The target is alkyl hydroperoxide reductase E.

Target sequence: MTTSIPPVGSEAPDFVLRDQHGEEIRLASYRDRSNVVLVFYPYAFSGPCTGELAAIRDRPELFAQADAVVLGVSCDAMYSLRVFDDTERLGFSLLSDWWPHGAAASLYGVFDADRGCAVRGTFVIDKAGVVRWSVVNPIPQPRDLDDYAQGLAALGRELG

Starting minibinder sequence: SEEAEEEDAMLKILAEAKKKGKSKEEVIEIAKKEGLEEPAKFLKKAPERWFKRMLEDASLFLQ

Co-folded model of the target and the binder:
Amino acid sequence: MTTSIPPVGSEAPDFVLRDQHGEEIRLASYRDRSNVVLVFYPYAFSGPCTGELAAIRDRPELFAQADAVVLGVSCDAMYSLRVFDDTERLGFSLLSDWWPHGAAASLYGVFDADRGCAVRGTFVIDKAGVVRWSVVNPIPQPRDLDDYAQGLAALGRELG
Amino acid sequence: SEEAEEEDAMLKILAEAKKKGKSKEEVIEIAKKEGLEEPAKFLKKAPERWFKRMLEDASLFLQ
């Protein structure tokens, strides 16, 4: 692990990963189109990760009001993410950082090399591809969706 | 993409390895024989703990 967490104001590192349906998703494709909430998490199916992602699922207006799409990222295989989405009815993109293992998490300084998974990092990225807000929690500490509202508020001037 | 093709090949190999109880070393040799040089190099360097998790993850492919 050789990269650090991108600071607020820096360009969000680009990447290409497949979502749970096999579609290749390029982060930079959202430039000039949508704000992005990039949510790294350790594992599909775990109680804490399920709870965090379900909270996002249950508050779609929070992200829609910010003209933001949510991209979940974990080192789970694509098929695991497909089952996770089907089971939990998450409804947003789940990106597989499984191969090369942890490459996107490493770009964002959130890969735990001992565990082989991402820690709990969220990055709010504007339409210019700039990180406007982030939070990085250790694996035992789930993130609070109310903090996401603070991060999305950093985008509020662009929304009107 | 090339990485997507490697991922799919790796998932198939790992799913079969889980089913048959193959070791990490056996999976590395299979990957080499299949021409998956970068995946084989990765597995050689990966801690056993990562390998075990990748096996569990791939096992859902069989469901």
């Amino acid at each position: 692990m050789t990269t650090s967490i991108p600071p607020v104001g820096s360009e969000a590192p680009d990447f290409v990963l497949r979502d749970q349906h096999g579609e290749e998703i390029r982060l930079a494709s959202y430039r000039d189109r949508s704000n992005v909430v990039l949510v790294f998490y350790p594992y599909a199916f775990s109680g804490p990760c399920t709870g965090e992602l379900a909270a996002i699922r249950d508050r779609p207006e929070l992200f829609a009001q910010a003209d933001a799409v949510v991209l979940g990222v974990s080192c789970d295989a694509m098929y695991s993410l497909r089952v996770f989405d089907d089971t939990e009815r998450l409804g947003f993109s789940l990106l597989s950082d499984w191969w090369p293992h942890g490459a996107a998490a490493s770009l964002y300084g959130v890969f735990d090399a001992d565990r082989g998974c991402a820690v709990r990092g969220t990055f709010v990225i504007d339409k210019a591809g700039v990180v406007r807000w982030s939070v990085v929690n250790p694996i035992p500490q789930p993130r609070d969706l109310d903090d996401y509202a603070q991060g999305l508020a950093a985008l509020g001037r662009e929304l009107g | 993409s090339e990485e997507a093709e490697e991922e799919d090949a790796m998932l198939k190999i790992l799913a079969e390895a889980k089913k048959k109880g193959k070791s990490k070393e056996e999976v590395i040799e299979i990957a080499k024989k299949e021409g998956l040089e970068e995946p084989a190099k990765f597995l050689k360097k990966a801690p056993e703990r990562w390998f075990k998790r990748m096996l569990e993850d791939a096992s859902l492919f069989l469901q």

All structures and binding changes described here are computed, not measured.

## Variant 1: E3Y

Q: What is the predicted effect on binding of E3Y, in the starting binder's first helix?

A: Improvement. Glu3 lies against the target's Pro100, while Tyr3 reaches Trp99 as well, and an aromatic ring plausibly suits these two ring-shaped side chains. Elsewhere, binder Leu11 gains contact with target Ala77 and binder Trp50 with target Arg115, though binder Ser1 loses its hydrogen bond to target Glu24. This variant becomes the baseline, the design on which the next substitution is made and judged.

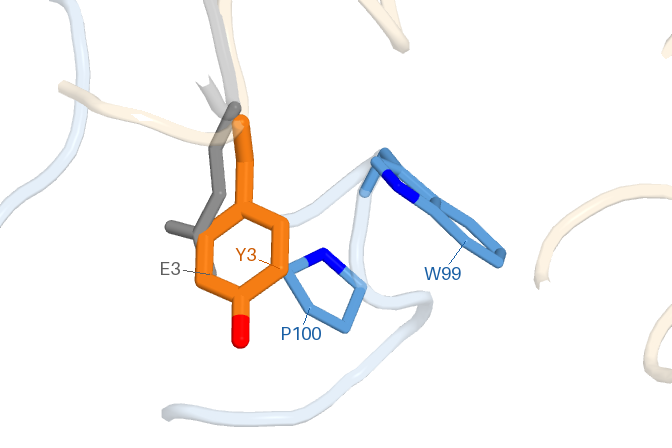
E3Y, with the old side chain in gray, the new one in orange, and the target's Trp99 and Pro100 in blue. Throughout, dashed lines are the polar contacts of just the one model drawn; the text follows the consensus of the predictions, so the two can differ.

## Variant 2: D8Q

Q: Suppose D8Q is swapped into the first helix. Is that an upgrade for binding?

A: No, a predicted downgrade. Asp8 forms a salt bridge with the target's Arg18, whereas neutral Gln8 finds no lasting partner. The binder's neighboring Glu7 also loses its bridge to Arg18, which suggests that negative charge at position 8 helps hold this stretch in place. Asp8 stays.

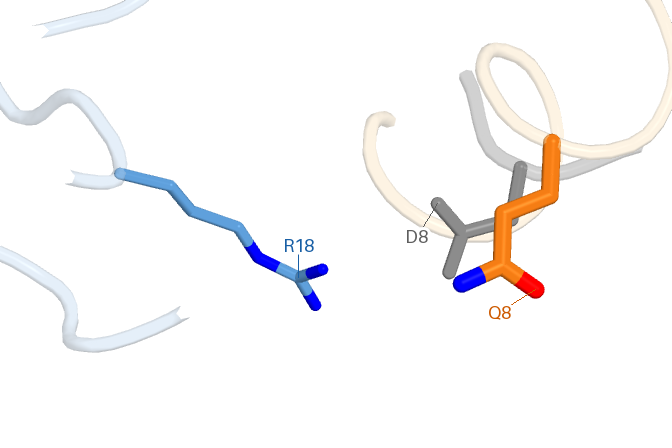
D8Q beside the target's Arg18.

## Variant 3: L60K

Q: Does L60K, in the fourth helix, make the binder hold the target better?

A: No, predicted binding stays about the same. Leu60 rests against the target's Ser80, while Lys60 only grazes Ser80 and Phe45. The binder's Met54 meanwhile gains contact with target His101. Leucine seems to contribute little that lysine cannot, and the baseline is unchanged.

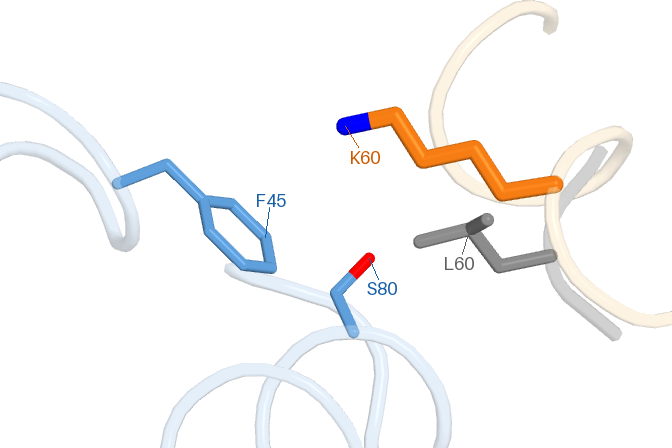
L60K near the target's Phe45 and Ser80.

## Variant 4: M54F

Q: True or false: M54F, in the fourth helix, strengthens binding to the target.

A: True, predicted binding improves. Met54 contacts the target's Trp98, and Phe54 contacts both Trp98 and His101. A flat, rigid ring probably fits these aromatic neighbors better than a flexible chain does. Binder Ser1 regains its hydrogen bond to target Glu24, while binder Trp50 loses one to the backbone of target Ala113 and binder Asp57 loses its packing against target Asp76. M54F joins the baseline.

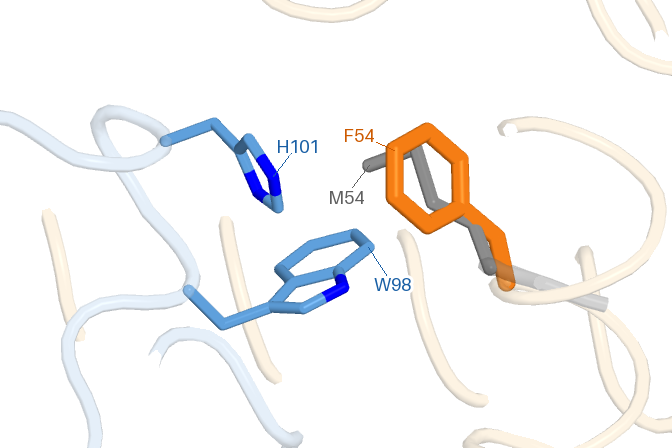
M54F with the target's Trp98 and His101.

## Variant 5: E38K

Q: Will the target be bound less tightly after E38K, in the binder's third helix?

A: No, about equally tightly in the prediction. Glu38 merely brushes the target's Trp99, and Lys38 settles against it more fully. The closer contact and reversed charge bring no clear benefit, so Glu38 stays.

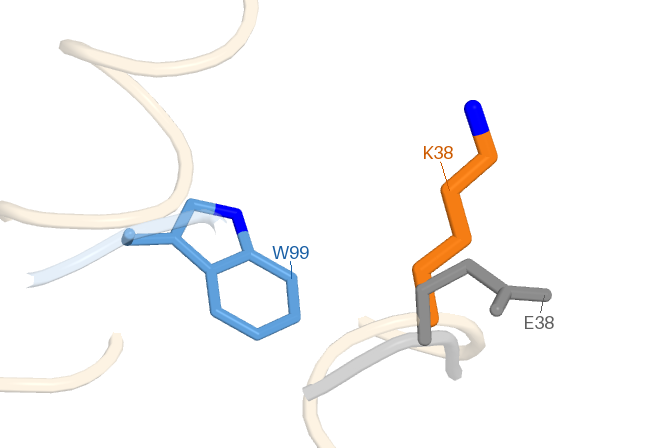
E38K next to the target's Trp99.

## Variant 6: F54I

Q: What is the predicted consequence of F54I for binding?

A: A large decline. Ile54 keeps contact with the target's Trp98 but misses His101, which Phe54 reaches. The hydrogen bond from binder Ser1 to target Glu24 also disappears. Both side chains are hydrophobic, so the ring's shape and reach are the likely difference. The baseline keeps Phe54.

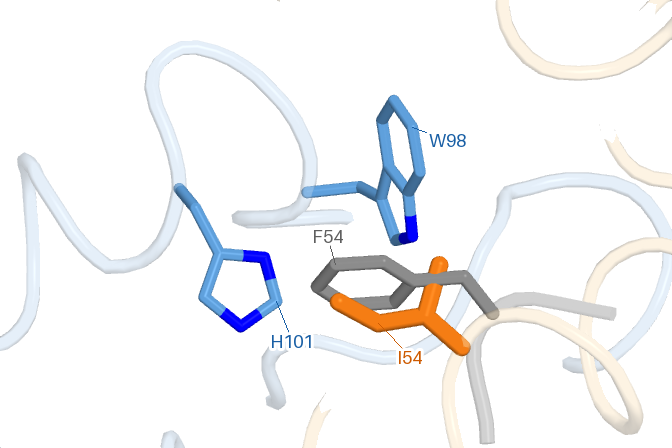
F54I alongside the target's Trp98 and His101.

## Variant 7: W50A

Q: Suppose the fourth helix takes W50A. Would that be an upgrade?

A: No, a large downgrade in predicted binding. Trp50 spreads across the target's His101, Phe111 and the loop from Ala113 to Gly116, and hydrogen-bonds to the backbone of Asp114. Ala50 only skims that loop, presumably because a methyl group cannot fill the space. Binder Arg49 also loses its hydrogen bond to the target's Asp114 backbone and sits near the like-charged target Arg115, while binder Ser1 lets go of target Glu24. Trp50 stays.

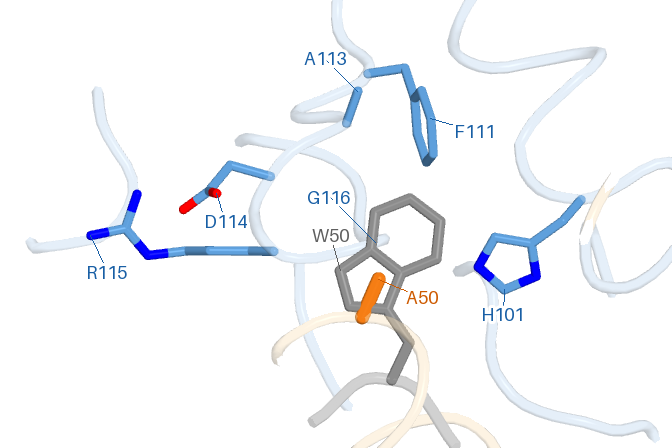
W50A with the target's His101, Phe111 and Ala113 through Gly116.

## Variant 8: L60F

Q: Does L60F give the binder a better grip on the target?

A: Yes, predicted binding goes up. In this baseline Leu60 contacts the target's Phe45 and Ser80, and Phe60 extends that reach to Tyr79 and Val83. The larger ring likely covers more of this mostly hydrophobic patch. New hydrogen bonds also link binder Asp8 to target Tyr79, and binder Trp50 to the backbone of target Arg115. L60F joins E3Y and M54F in the baseline.

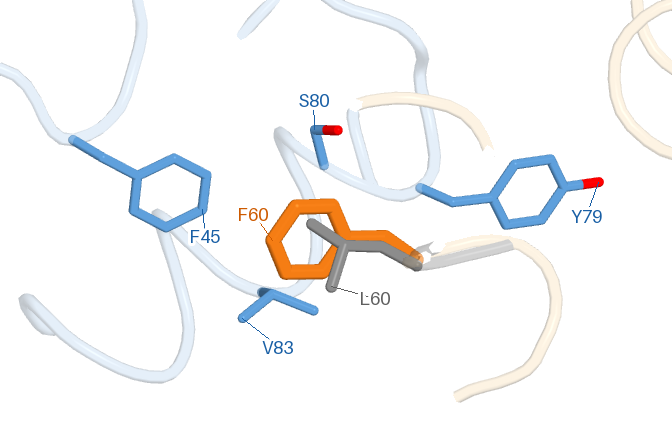
L60F among the target's Phe45, Tyr79, Ser80 and Val83.

## Variant 9: E38K

Q: True or false: with Phe60 now in the binder, E38K strengthens binding.

A: False; predicted binding is essentially unchanged. Glu38 and Lys38 both lean on the target's Trp99, and no other contacts change. This position appears indifferent to the sign of its charge, and the substitution is not carried forward.

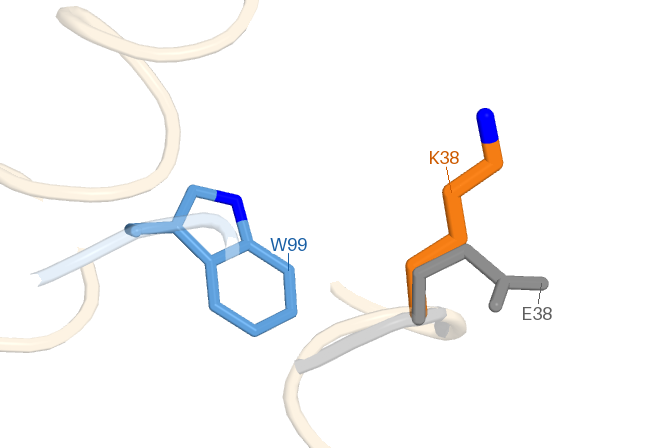
E38K and the target's Trp99.

## Variant 10: F54M

Q: Will the target be held less tightly after F54M restores the binder's original methionine?

A: Yes, much less tightly, according to the prediction. Met54 still meets the target's Trp98 but lacks the contact Phe54 makes with His101. Isoleucine shows the same gap, supporting the idea that this position benefits from a ring spanning both target residues. Phe54 is retained.

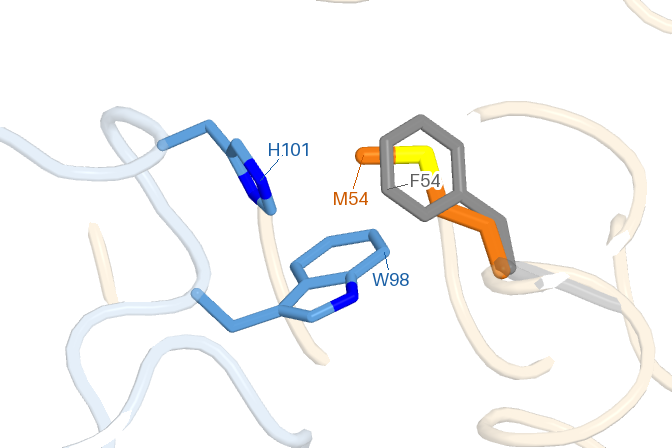
F54M beside the target's Trp98 and His101.

## Variant 11: E7Q

Q: Which verdict describes the predicted effect on binding of E7Q, in the first helix?

A: Decline. Gln7 lies against the target's Trp98 and Trp99 as Glu7 does, but the salt bridge to target Arg18 is gone. Because the two side chains are nearly the same size, the missing charge is the likely cause. Glu7 stays.

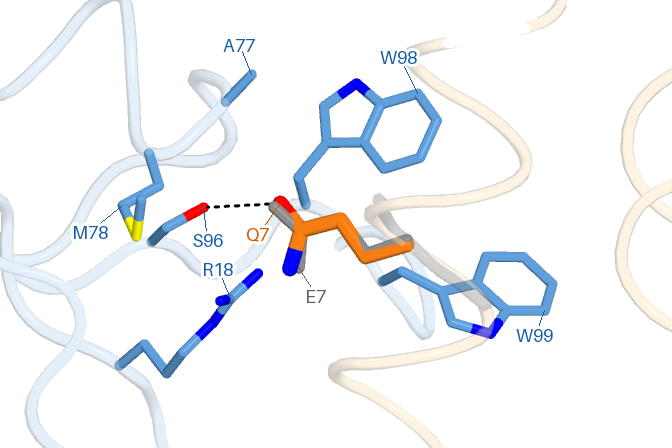
E7Q with nearby target residues, including Arg18, Trp98 and Trp99.

## Variant 12: W50E

Q: Suppose the binder carries W50E. Is that a step up for binding?

A: No, a predicted step down. Glu50 makes only faint contact with the target's Asp114, Arg115 and Gly116. It lacks tryptophan's contacts with target His101, Phe111 and Ala113, and its hydrogen bonds to the loop backbone. As with alanine, losing the broad ring probably explains the drop. The baseline keeps Trp50.

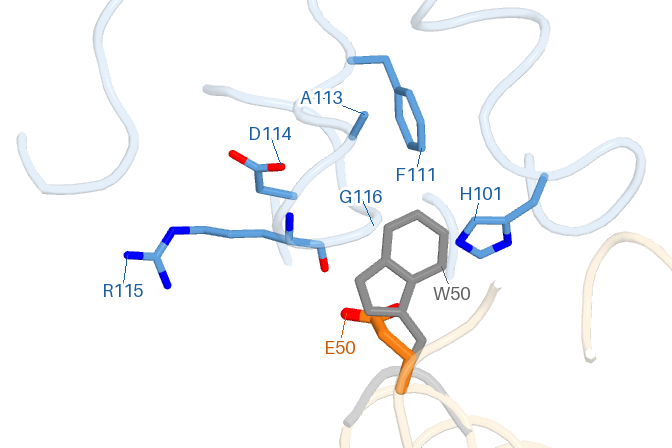
W50E near the target's His101, Phe111 and Ala113 through Gly116.

## Variant 13: D8L

Q: Does D8L make the design bind the target better?

A: No, it is predicted to bind far worse. Asp8 now has both a salt bridge to the target's Arg18 and a hydrogen bond to its Tyr79. Leucine can form neither and makes no stable contact in their place. Binder Trp50 also loses its packing against target Asp114 and its hydrogen bond to the target's Arg115 backbone. Together with D8Q, this points to a need for an acidic group, and Asp8 remains.

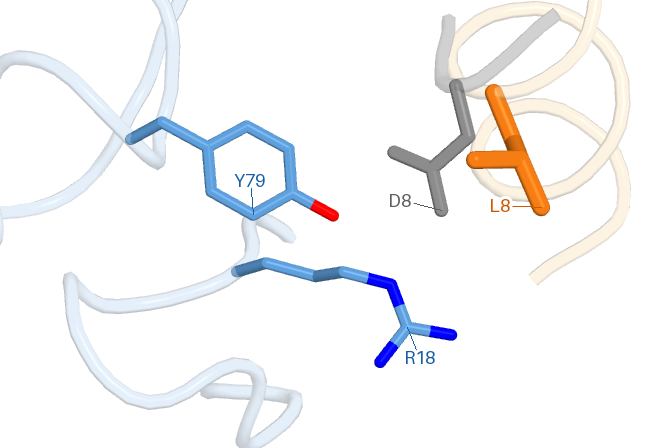
D8L with the target's Arg18 and Tyr79.

## Variant 14: R53T

Q: True or false: R53T, in the fourth helix, tightens binding.

A: False; predicted binding gets weaker. Arg53 lies along the target's Tyr43 and hydrogen-bonds to the backbone of its Arg115, while Thr53 seems too short to reach either. Binder Trp50 loses the same contacts as in D8L, and the backbone of binder Asp57 loses a hydrogen bond to target Ser80. Arg53 stays.

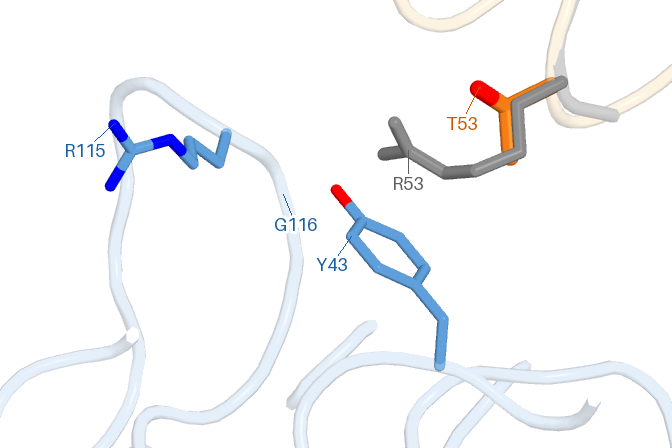
R53T near the target's Tyr43, Arg115 and Gly116.

## Variant 15: R53Y

Q: Will the target be bound less tightly after R53Y?

A: No, it is predicted to be bound about as tightly. Tyr53 only brushes the target's Tyr43, and binder positions 50 and 53 both lose their hydrogen bonds to the target's Arg115 backbone. Binder Asp57 gains one to the backbone of target Ala77, which may compensate, but the contacts do not fully explain why tyrosine is tolerated when threonine is not. The baseline is unchanged.

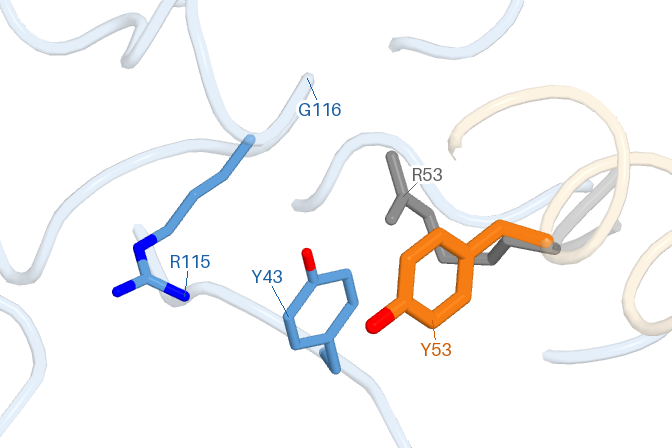
R53Y with the target's Tyr43, Arg115 and Gly116.

## Variant 16: Y3R

Q: What is the predicted binding consequence of Y3R?

A: Decline. Arg3 keeps contact with the target's Pro100 but loses Trp99, although binder Glu6 now rests against that tryptophan. Neither arginine nor the original glutamate engages both target residues, which suggests that tyrosine's ring is the useful feature. Tyr3 stays.

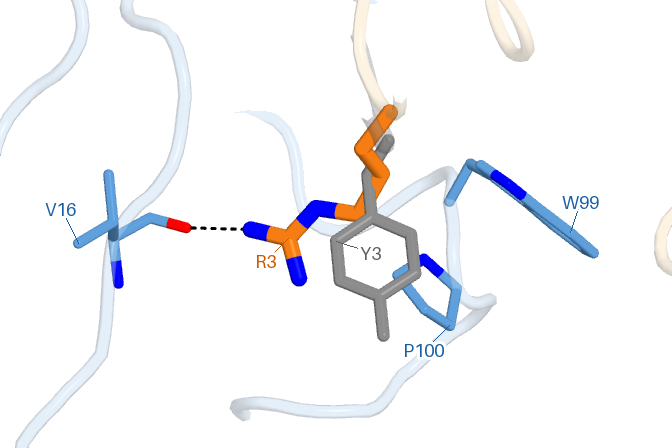
Y3R beside the target's Val16, Trp99 and Pro100.

## Variant 17: D57H

Q: Suppose D57H goes into the fourth helix. Would binding be upgraded?

A: No, the prediction is a downgrade. Asp57 sits near the target's like-charged Asp76, but it also contacts target Ala77 and hydrogen-bonds to target Ser80 through both side chain and backbone. His57 only grazes Asp76 and Ser80, and binder Asp8 loses its hydrogen bond to target Tyr79. These losses apparently outweigh any relief from charge repulsion, and Asp57 is kept.

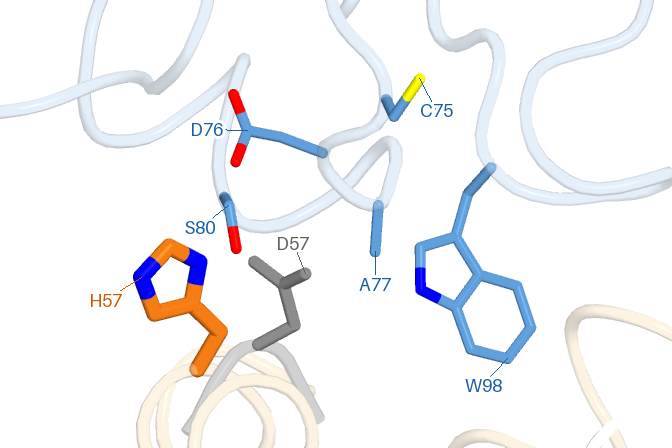
D57H with surrounding target residues, including Asp76, Ala77 and Ser80.

## The final design

The best design carries E3Y, M54F and L60F. It is predicted to bind far better than the starting design, and its interface is modelled with confidence.

Final sequence: SEYAEEEDAMLKILAEAKKKGKSKEEVIEIAKKEGLEEPAKFLKKAPERWFKRFLEDASFFLQ

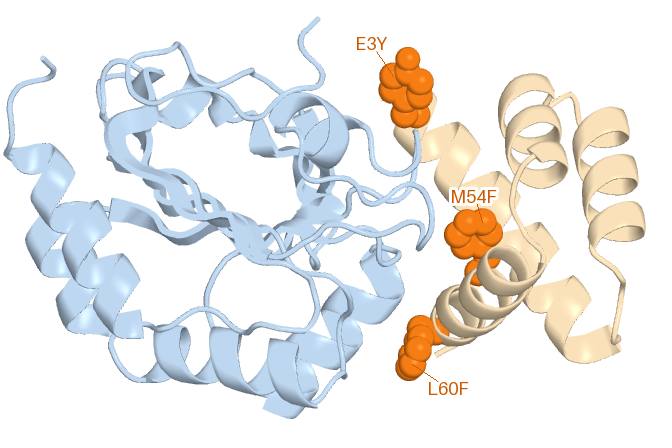
The whole final complex, with the target in pale blue, the binder in pale orange, and side chains that differ from the start as orange spheres.

## What this target wants from a binder

The predictions favor aromatic side chains that each span neighboring target residues. On the binder's fourth helix, Trp50 covers the target's His101, Phe111 and the loop from Ala113 to Gly116. Binder Phe54 bridges target Trp98 and His101, and binder Phe60 meets target Phe45, Tyr79, Ser80 and Val83. On the first helix, Tyr3 lies across target Trp99 and Pro100. The binder's Met10, Leu11, Leu14, Pro39 and Phe42 add hydrophobic contacts around target Trp98 and Trp99, though no variant tests them.

Among polar contacts, the predictions favor acidic residues at binder positions 7 and 8, facing target Arg18, and aspartate at 57, hydrogen-bonded to target Ser80. Binder position 53 accepts arginine or tyrosine, and position 38 accepts glutamate or lysine.

The largest predicted losses come from shrinking binder Trp50 to alanine, replacing Phe54 with isoleucine or methionine, and putting leucine in place of Asp8. The predictions also argue against arginine at binder position 3, glutamine at 7 or 8, glutamate at 50 and threonine at 53. Histidine at 57 is disfavored too, since it removes an apparent charge clash at the cost of the hydrogen bonds that aspartate supplies.